The surface covered by the binder lay mostly along the helices of a hemerythrin domain-containing protein from a Vulcanimicrobiota bacterium, and mixed acidic and other polar side chains with aromatic and aliphatic ones. The binder was a 73-residue minibinder. Every structure and binding effect described here was computed, not measured.

Target sequence: MQIDTTLLPARGNDAAEILRNDHNVIKSLLRDLTTASGSQRQRVMEQLKGVLTIHNATEENLVYPALNKVAGSKMEADHLYHETAEADVLLFELDSMLKESDSSDFGAKAEKFQKAVLAHIDEEENKALPRLQENADPEKARALTESVREFRNALHFETTAV

Starting binder sequence: MEELLEDLEILKEFPDEDNEDLKEFIKFILDAIRYFEKGDNKPIKELLKKFKGSDDPEVLRLMHFLIFVLLAR

Backbone model:
Amino acid sequence: MQIDTTLLPARGNDAAEILRNDHNVIKSLLRDLTTASGSQRQRVMEQLKGVLTIHNATEENLVYPALNKVAGSKMEADHLYHETAEADVLLFELDSMLKESDSSDFGAKAEKFQKAVLAHIDEEENKALPRLQENADPEKARALTESVREFRNALHFETTAV
Amino acid sequence: MEELLEDLEILKEFPDEDNEDLKEFIKFILDAIRYFEKGDNKPIKELLKKFKGSDDPEVLRLMHFLIFVLLAR
């Protein structure tokens, strides 16, 4: 399993800032994917797979459980889990098309994937993250941030162990 | 892959009886991986299509790990 944790360092002063910085990387790669052709598609796909694996695992294991504990946010947390799963399936399908040298629907599916991920990011940044920040005391906010950093460090250790 | 398969065998043998979606997912995932390794992606695609709408975060997290392992191959 190849994970390049240098693609997505935990940059930011708190968990929300770290995630917004992650989102900027993801948005750039999505733009590259939808404009790429030929061998560029494979290069961008390899970066996206690494980045999304790290980012989505962080959210599913740490961020969405924290949101789920905020009163009135269970439905939004469940919705975010569902959107991530839909995006993962699209990513798998795009990767399969490249491995099978099937480019007939790649452009259209890449645009569908970008739209889904951008809508998911927008919901997080404008609804879920603000709600989490508004309802977390400073100690819980610090604990979440520390957990995100520890999670990223644990991933890095596994990829550098030989 | 070996660690994922080992974890899945443990979960199949010692299921969380309160989580029917997770139990059903684990039941089929091992066979789907076996077909995938033989070059037949149809069982994996059917599994993903069936469970991407699950309400259970544990199913969705395991599906994410499955997809990631498959993507790395």

Each variant was compared with its parent, the best design up to that point.

## Variant 1: position 57

With proline 57 to valine, binding was expected to increase over the starting design. That design had no reliable placement on the target, whereas Val57, in the binder's fourth helix, rested against target Tyr81. Valine offers a branched nonpolar surface and restores the backbone NH that proline lacks, either of which may have helped. This variant became the parent.

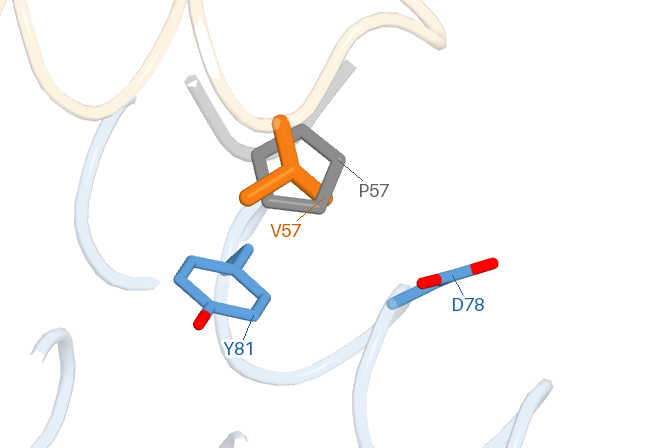
Proline 57 to valine beside target Asp78 and Tyr81, with the old side chain gray, the new one orange and target residues blue. The close-ups each come from a single predicted structure, whose polar contacts are dashed; the description keeps to bonds found in a majority of the models.

## Variant 2: positions 41 and 52

In silico, asparagine 41 to methionine with lysine 52 to tyrosine lowered affinity sharply. In the parent's third helix, Asn41 hydrogen-bonded to target Glu100, while Lys52 lay across target Glu86 and Val89 and formed a salt bridge with Glu86. The variant could not be placed with confidence. Removing polar partners of these glutamates was a plausible cause, though the blame could not be divided.

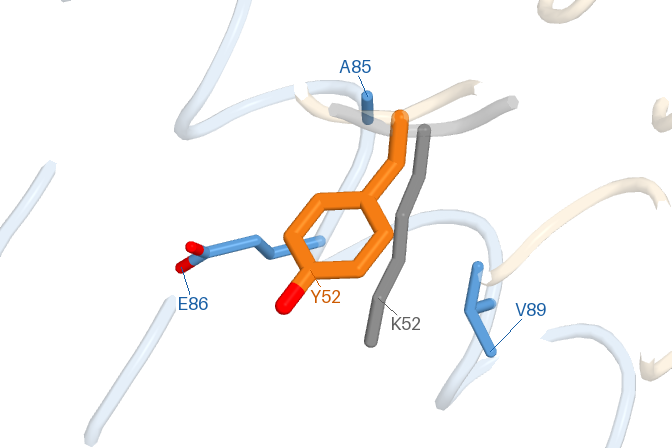
Lysine 52 to tyrosine near target Ala85, Glu86 and Val89.

## Variant 3: position 70

According to the structural model, leucine 70 to methionine left binding about the same. Both side chains reached from the fourth helix to target Phe92, which binder Ile67 now also touched. Either nonpolar residue appeared to serve, and the parent was retained.

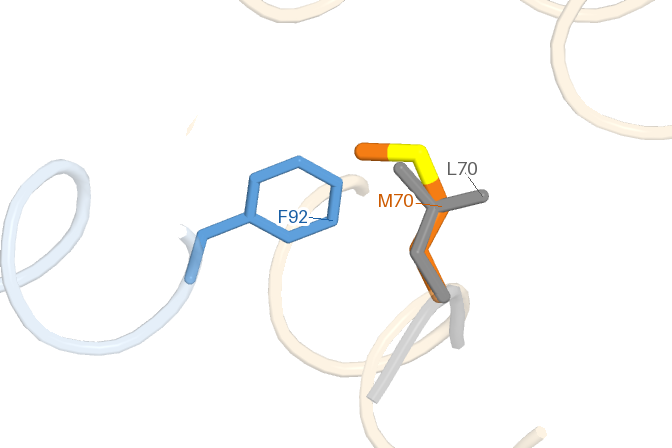
Leucine 70 to methionine beside target Phe92.

## Variant 4: positions 36 and 68

Phenylalanine 36 to leucine with phenylalanine 68 to histidine roughly matched the parent in predicted binding. Position 36, in the second helix, lost its contact with target Phe92, as did binder Ile44. Phe68 had touched target Met1, Ile3 and Thr53; His68 met target Leu52 and Thr53 and hydrogen-bonded to Thr53 and Asp88. Binder Ile67 also reached target Val89. These gains may have offset the lost packing, and neither substitution was kept.

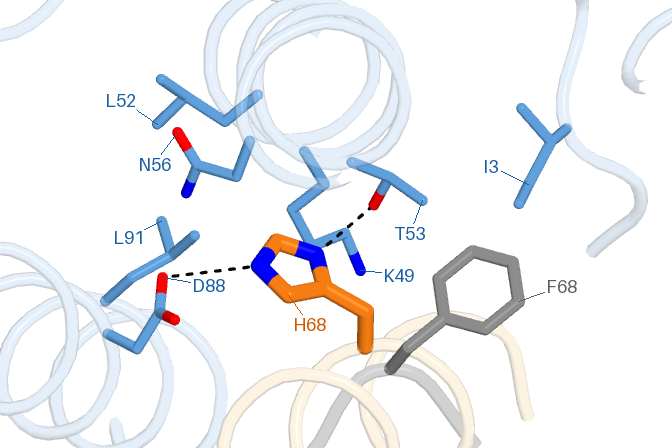
Phenylalanine 68 to histidine among target residues including Leu52, Thr53 and Asp88.

## Variant 5: position 49

Lysine 49 to glutamate made the modelled binder no more or less sticky. Lys49, in the third helix, had only grazed target Glu93, and Glu49 put a like charge nearby. The repulsion apparently cost little, perhaps because long side chains can turn toward solvent. Lysine stayed.

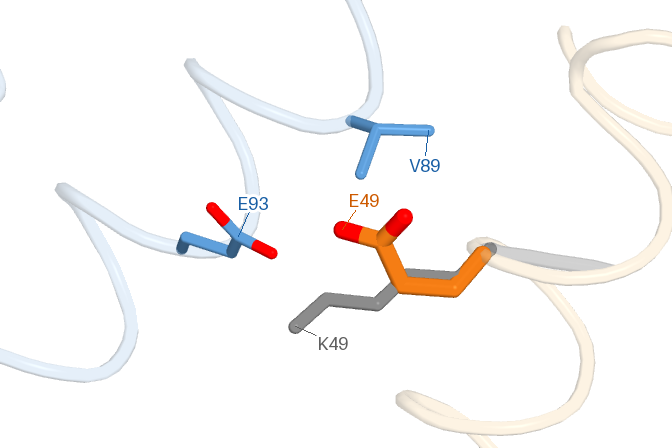
Lysine 49 to glutamate near target Val89 and Glu93.

## Variant 6: position 44

With isoleucine 44 to leucine, binding was expected to stay level with the parent. Both isomers packed against target Phe92 from the third helix, so moving the side-chain branch made little evident difference here. The parent was unchanged.

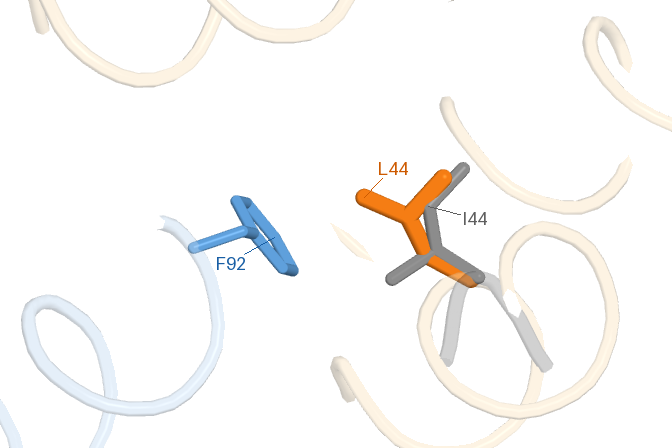
Isoleucine 44 to leucine beside target Phe92.

## Variant 7: positions 61 and 64

In silico, arginine 61 to asparagine with histidine 64 to tyrosine lowered affinity. Binder Arg61 had hydrogen-bonded to target Asn61 and lain against Tyr81; its shorter replacement only brushed target Glu60. Binder His64 had touched that glutamate and hydrogen-bonded to target Asp88. Tyr64 instead bonded to the target backbone at Thr53 and Ala57 and packed against Asn56, Ala57 and Glu60.

Binder Leu48 and Phe68 gained packing, but the salt bridge from Lys52 to target Glu86 disappeared. The new contacts seemingly did not repay the lost side-chain pairings, and both fourth-helix substitutions were dropped.

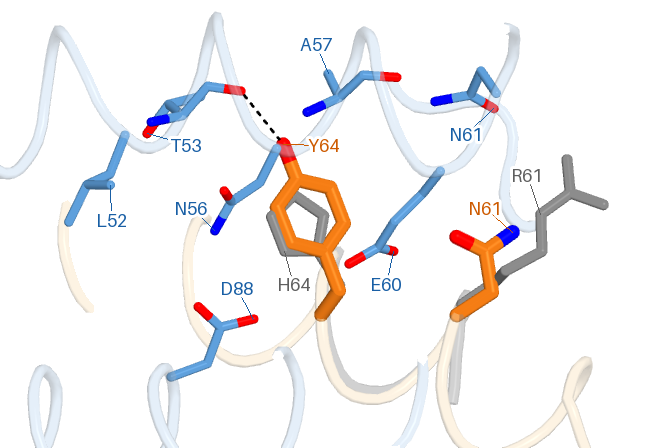
Histidine 64 to tyrosine and arginine 61 to asparagine, with target residues including Thr53, Ala57, Glu60, Asn61 and Asp88.

## Variant 8: position 48

According to the structural model, leucine 48 to isoleucine decreased binding. Leu48, in the third helix, had packed against target Phe92, and the variant had no dependable docked position. Isoleucine branches next to the backbone, which may have fitted this spot poorly, though no contacts were available to confirm it. Leucine stayed.

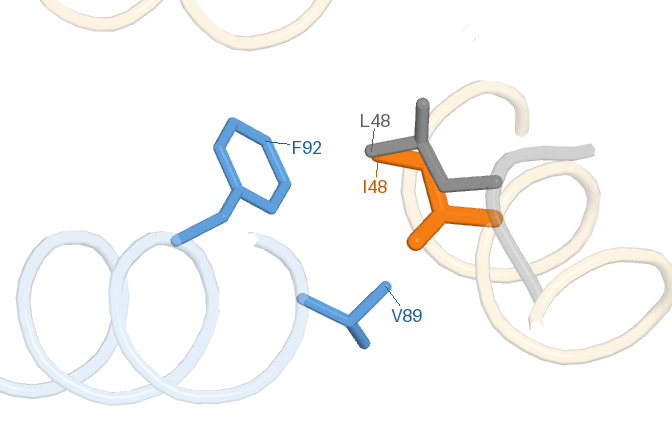
Leucine 48 to isoleucine near target Val89 and Phe92.

## Variant 9: positions 36 and 41

Phenylalanine 36 to tyrosine with asparagine 41 to serine outperformed the parent in predicted binding. Tyr36 kept an aromatic ring against target Phe92, and Ser41 kept the hydrogen bond to target Glu100. The unchanged contacts did not explain the gain, and neither substitution could be credited alone. Both were carried forward.

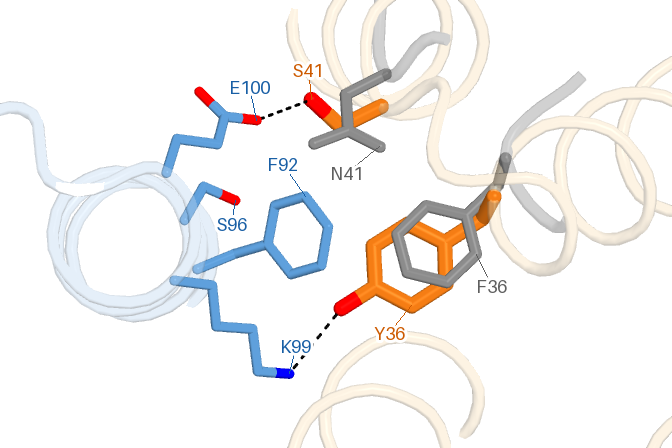
Phenylalanine 36 to tyrosine and asparagine 41 to serine, with target Phe92, Ser96, Lys99 and Glu100.

## Variant 10: position 73

Arginine 73 to lysine left the binder about as sticky as its parent in the model. Either residue, at the binder's nonhelical end, made only glancing contact with target Lys99. Exchanging positive side chains at this fringe probably changed little, and arginine was retained.

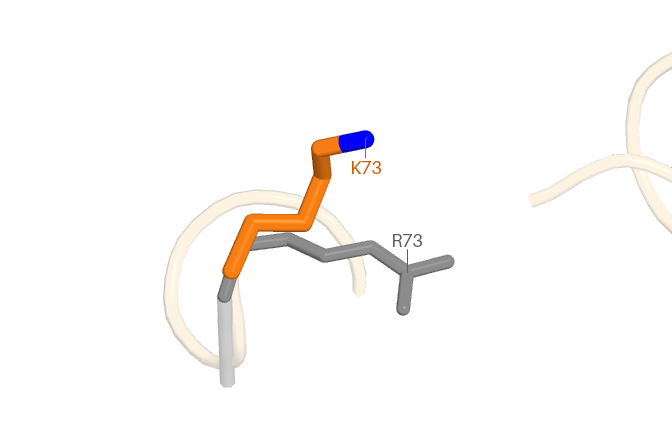
Arginine 73 to lysine, with no target residue close enough to be drawn.

## Variant 11: position 44

When isoleucine 44 to leucine was tried on the current parent, binding was expected to increase. Leu44 still met target Phe92, and binder Lys52 gained packing against target Ala85. The same substitution had been neutral before Tyr36 and Ser41 arrived, so its value may have depended on those neighbors. This variant became the parent.

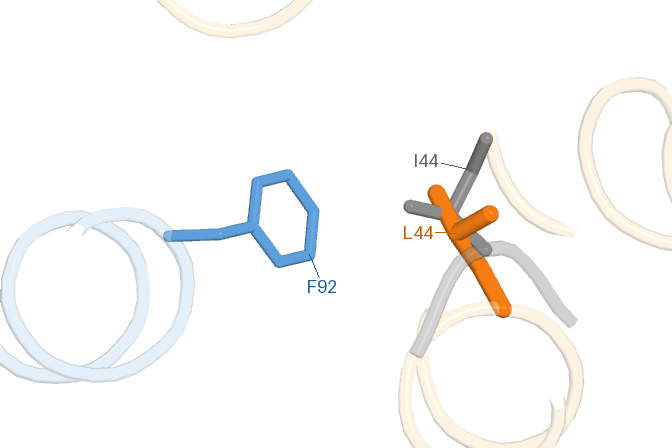
Isoleucine 44 to leucine next to target Phe92.

## Variant 12: position 57

In silico, valine 57 to proline lowered affinity greatly. Val57 had packed against target Asp78 and Tyr81, whereas proline held no consistent contact. This reversal agreed with the first variant and suggested that valine helped seat this end of the fourth helix. It was kept.

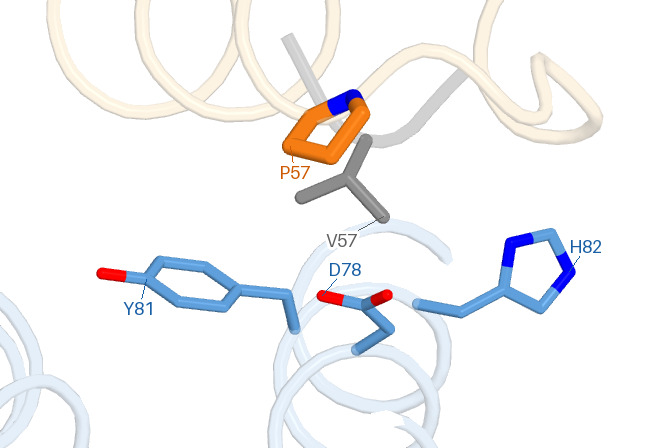
Valine 57 to proline near target Asp78, Tyr81 and His82.

## Variant 13: position 70

According to the structural model, leucine 70 to methionine again left binding essentially unaffected. Contact with target Phe92 persisted, although binder Lys52 no longer packed against target Ala85. Position 70 had now tolerated methionine in two backgrounds, and leucine remained.

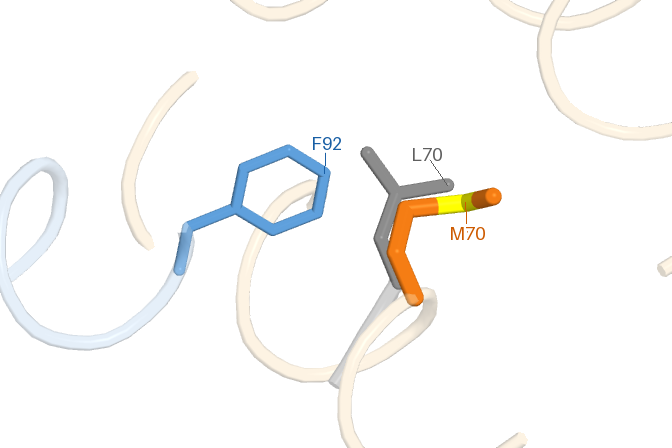
Leucine 70 to methionine next to target Phe92.

## Variant 14: position 44

Leucine 44 to alanine fell short of the parent in predicted binding. The small methyl group scarcely reached target Phe92, and the salt bridges from binder Lys49 to target Glu93 and binder Lys52 to target Glu86 were lost. New contacts, including hydrogen bonds from binder Tyr36 to target Lys99 and binder Arg61 to target Asn61, did not compensate. Bulk here probably helped position the third helix, and leucine was retained.

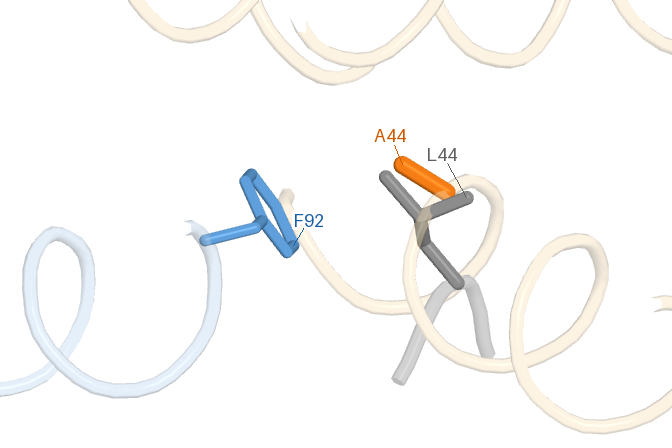
Leucine 44 to alanine beside target Phe92.

## Variant 15: position 52

Lysine 52 to glycine made the modelled binder far less sticky. Lysine had laid its hydrocarbon stem across target Ala85, Glu86 and Val89 and paired its charge with Glu86. Glycine only skimmed target His82, Ala85 and Glu86, and may also have loosened the helix. Binder Leu60 and Ala72 picked up contacts, but the large loss suggested that lysine's reach and charge mattered more. Lys52 stayed.

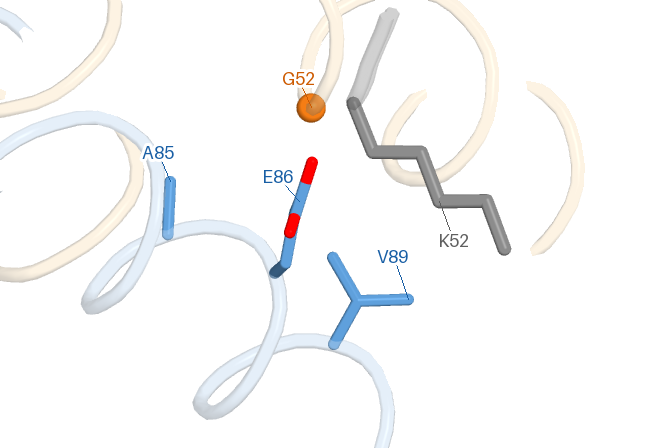
Lysine 52 to glycine near target Ala85, Glu86 and Val89.

## Variant 16: positions 60 and 67

With leucine 60 to threonine and isoleucine 67 to tryptophan, binding was expected to decrease steeply. In the fourth helix, Leu60 had packed against target Tyr81 and His82, and Ile67 against target Asp88 and Phe92. No trustworthy complex emerged for the variant. Tryptophan may have crowded the interface, or threonine may have been too polar; neither was kept.

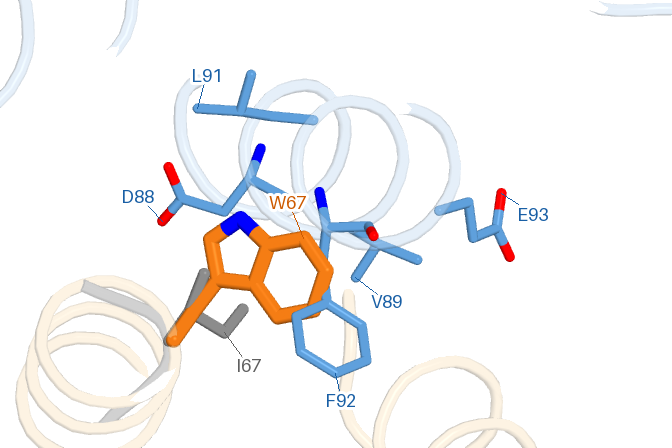
Isoleucine 67 to tryptophan, with the variant laid onto the parent's pose, near target Asp88, Val89, Leu91, Phe92 and Glu93.

## Variant 17: positions 48 and 72

In silico, leucine 48 to phenylalanine with alanine 72 to asparagine raised affinity. Phe48 maintained contact with target Phe92, now with an aromatic ring. Ala72, at the end of the fourth helix, had no stable partner, whereas Asn72 touched target Met1 and hydrogen-bonded to target Thr53. Binder Tyr36 also gained a hydrogen bond to target Lys99. Ring packing, the added polar contacts or both may have helped, and the pair was carried forward.

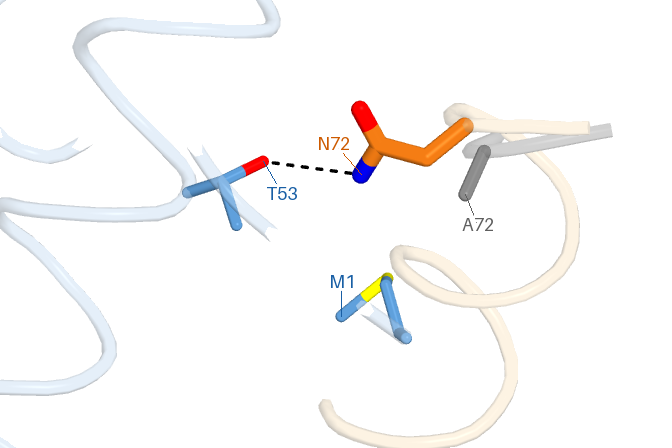
Alanine 72 to asparagine beside target Met1 and Thr53.

## Variant 18: position 60

According to the structural model, leucine 60 to valine left binding about level. Val60 kept target Tyr81 and His82 and added Ala85, which binder Met63 let go. Binder Phe48 and Ile67 reached target Val89, and binder His64 hydrogen-bonded to target Glu60. A smaller nonpolar residue thus seemed acceptable, but the extra contacts brought no clear advantage, and the parent stood.

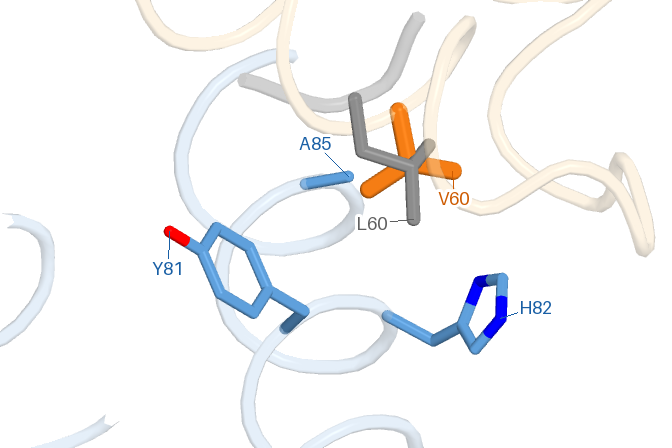
Leucine 60 to valine near target Tyr81, His82 and Ala85.

## The resulting design

Variant 17 was the best overall, with a confidently modelled interface and far better predicted binding than the start. It carried Tyr36, Ser41, Leu44, Phe48, Val57 and Asn72.

Final binder sequence: MEELLEDLEILKEFPDEDNEDLKEFIKFILDAIRYYEKGDSKPLKELFKKFKGSDDVEVLRLMHFLIFVLLNR

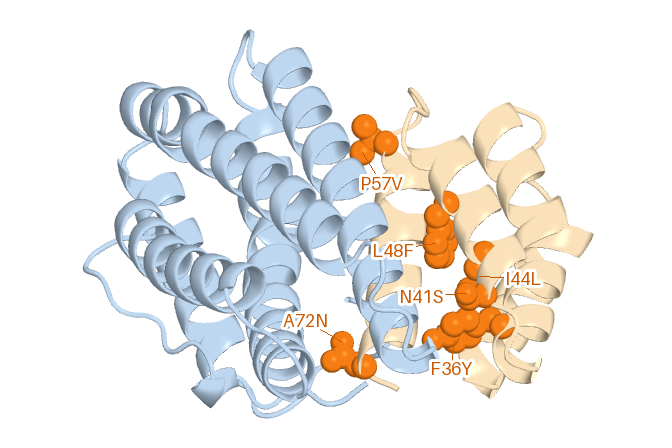
The whole final complex, with the target pale blue, the binder pale orange and side chains that differ from the start as orange spheres.

## What the predictions favored

The predictions favored a nonpolar cluster around target Phe92, formed by binder Tyr36, Leu44, Phe48, Ile67, Leu70 and Leu71 with the stem of Lys45. Position 44 needed more bulk than alanine, position 48 accepted leucine or phenylalanine, and position 70 took leucine or methionine. A second patch, around target Tyr81, favored valine at binder position 57 and leucine or valine at 60.

Among polar contacts, the clearest preference was for a long, positive side chain at binder position 52, facing target Glu86. The best design also offered hydrogen bonds from Ser41 to target Glu100, His64 to target Asp88, Tyr36 to target Lys99 and Asn72 to target Thr53, although none was tested alone. Binder positions 49 and 73 tolerated the substitutions tried.

The substitutions to avoid in the binder were proline at 57, glycine at 52, alanine at 44 and isoleucine at 48. Met41 with Tyr52, Asn61 with Tyr64, and Thr60 with Trp67 were disfavored as pairs.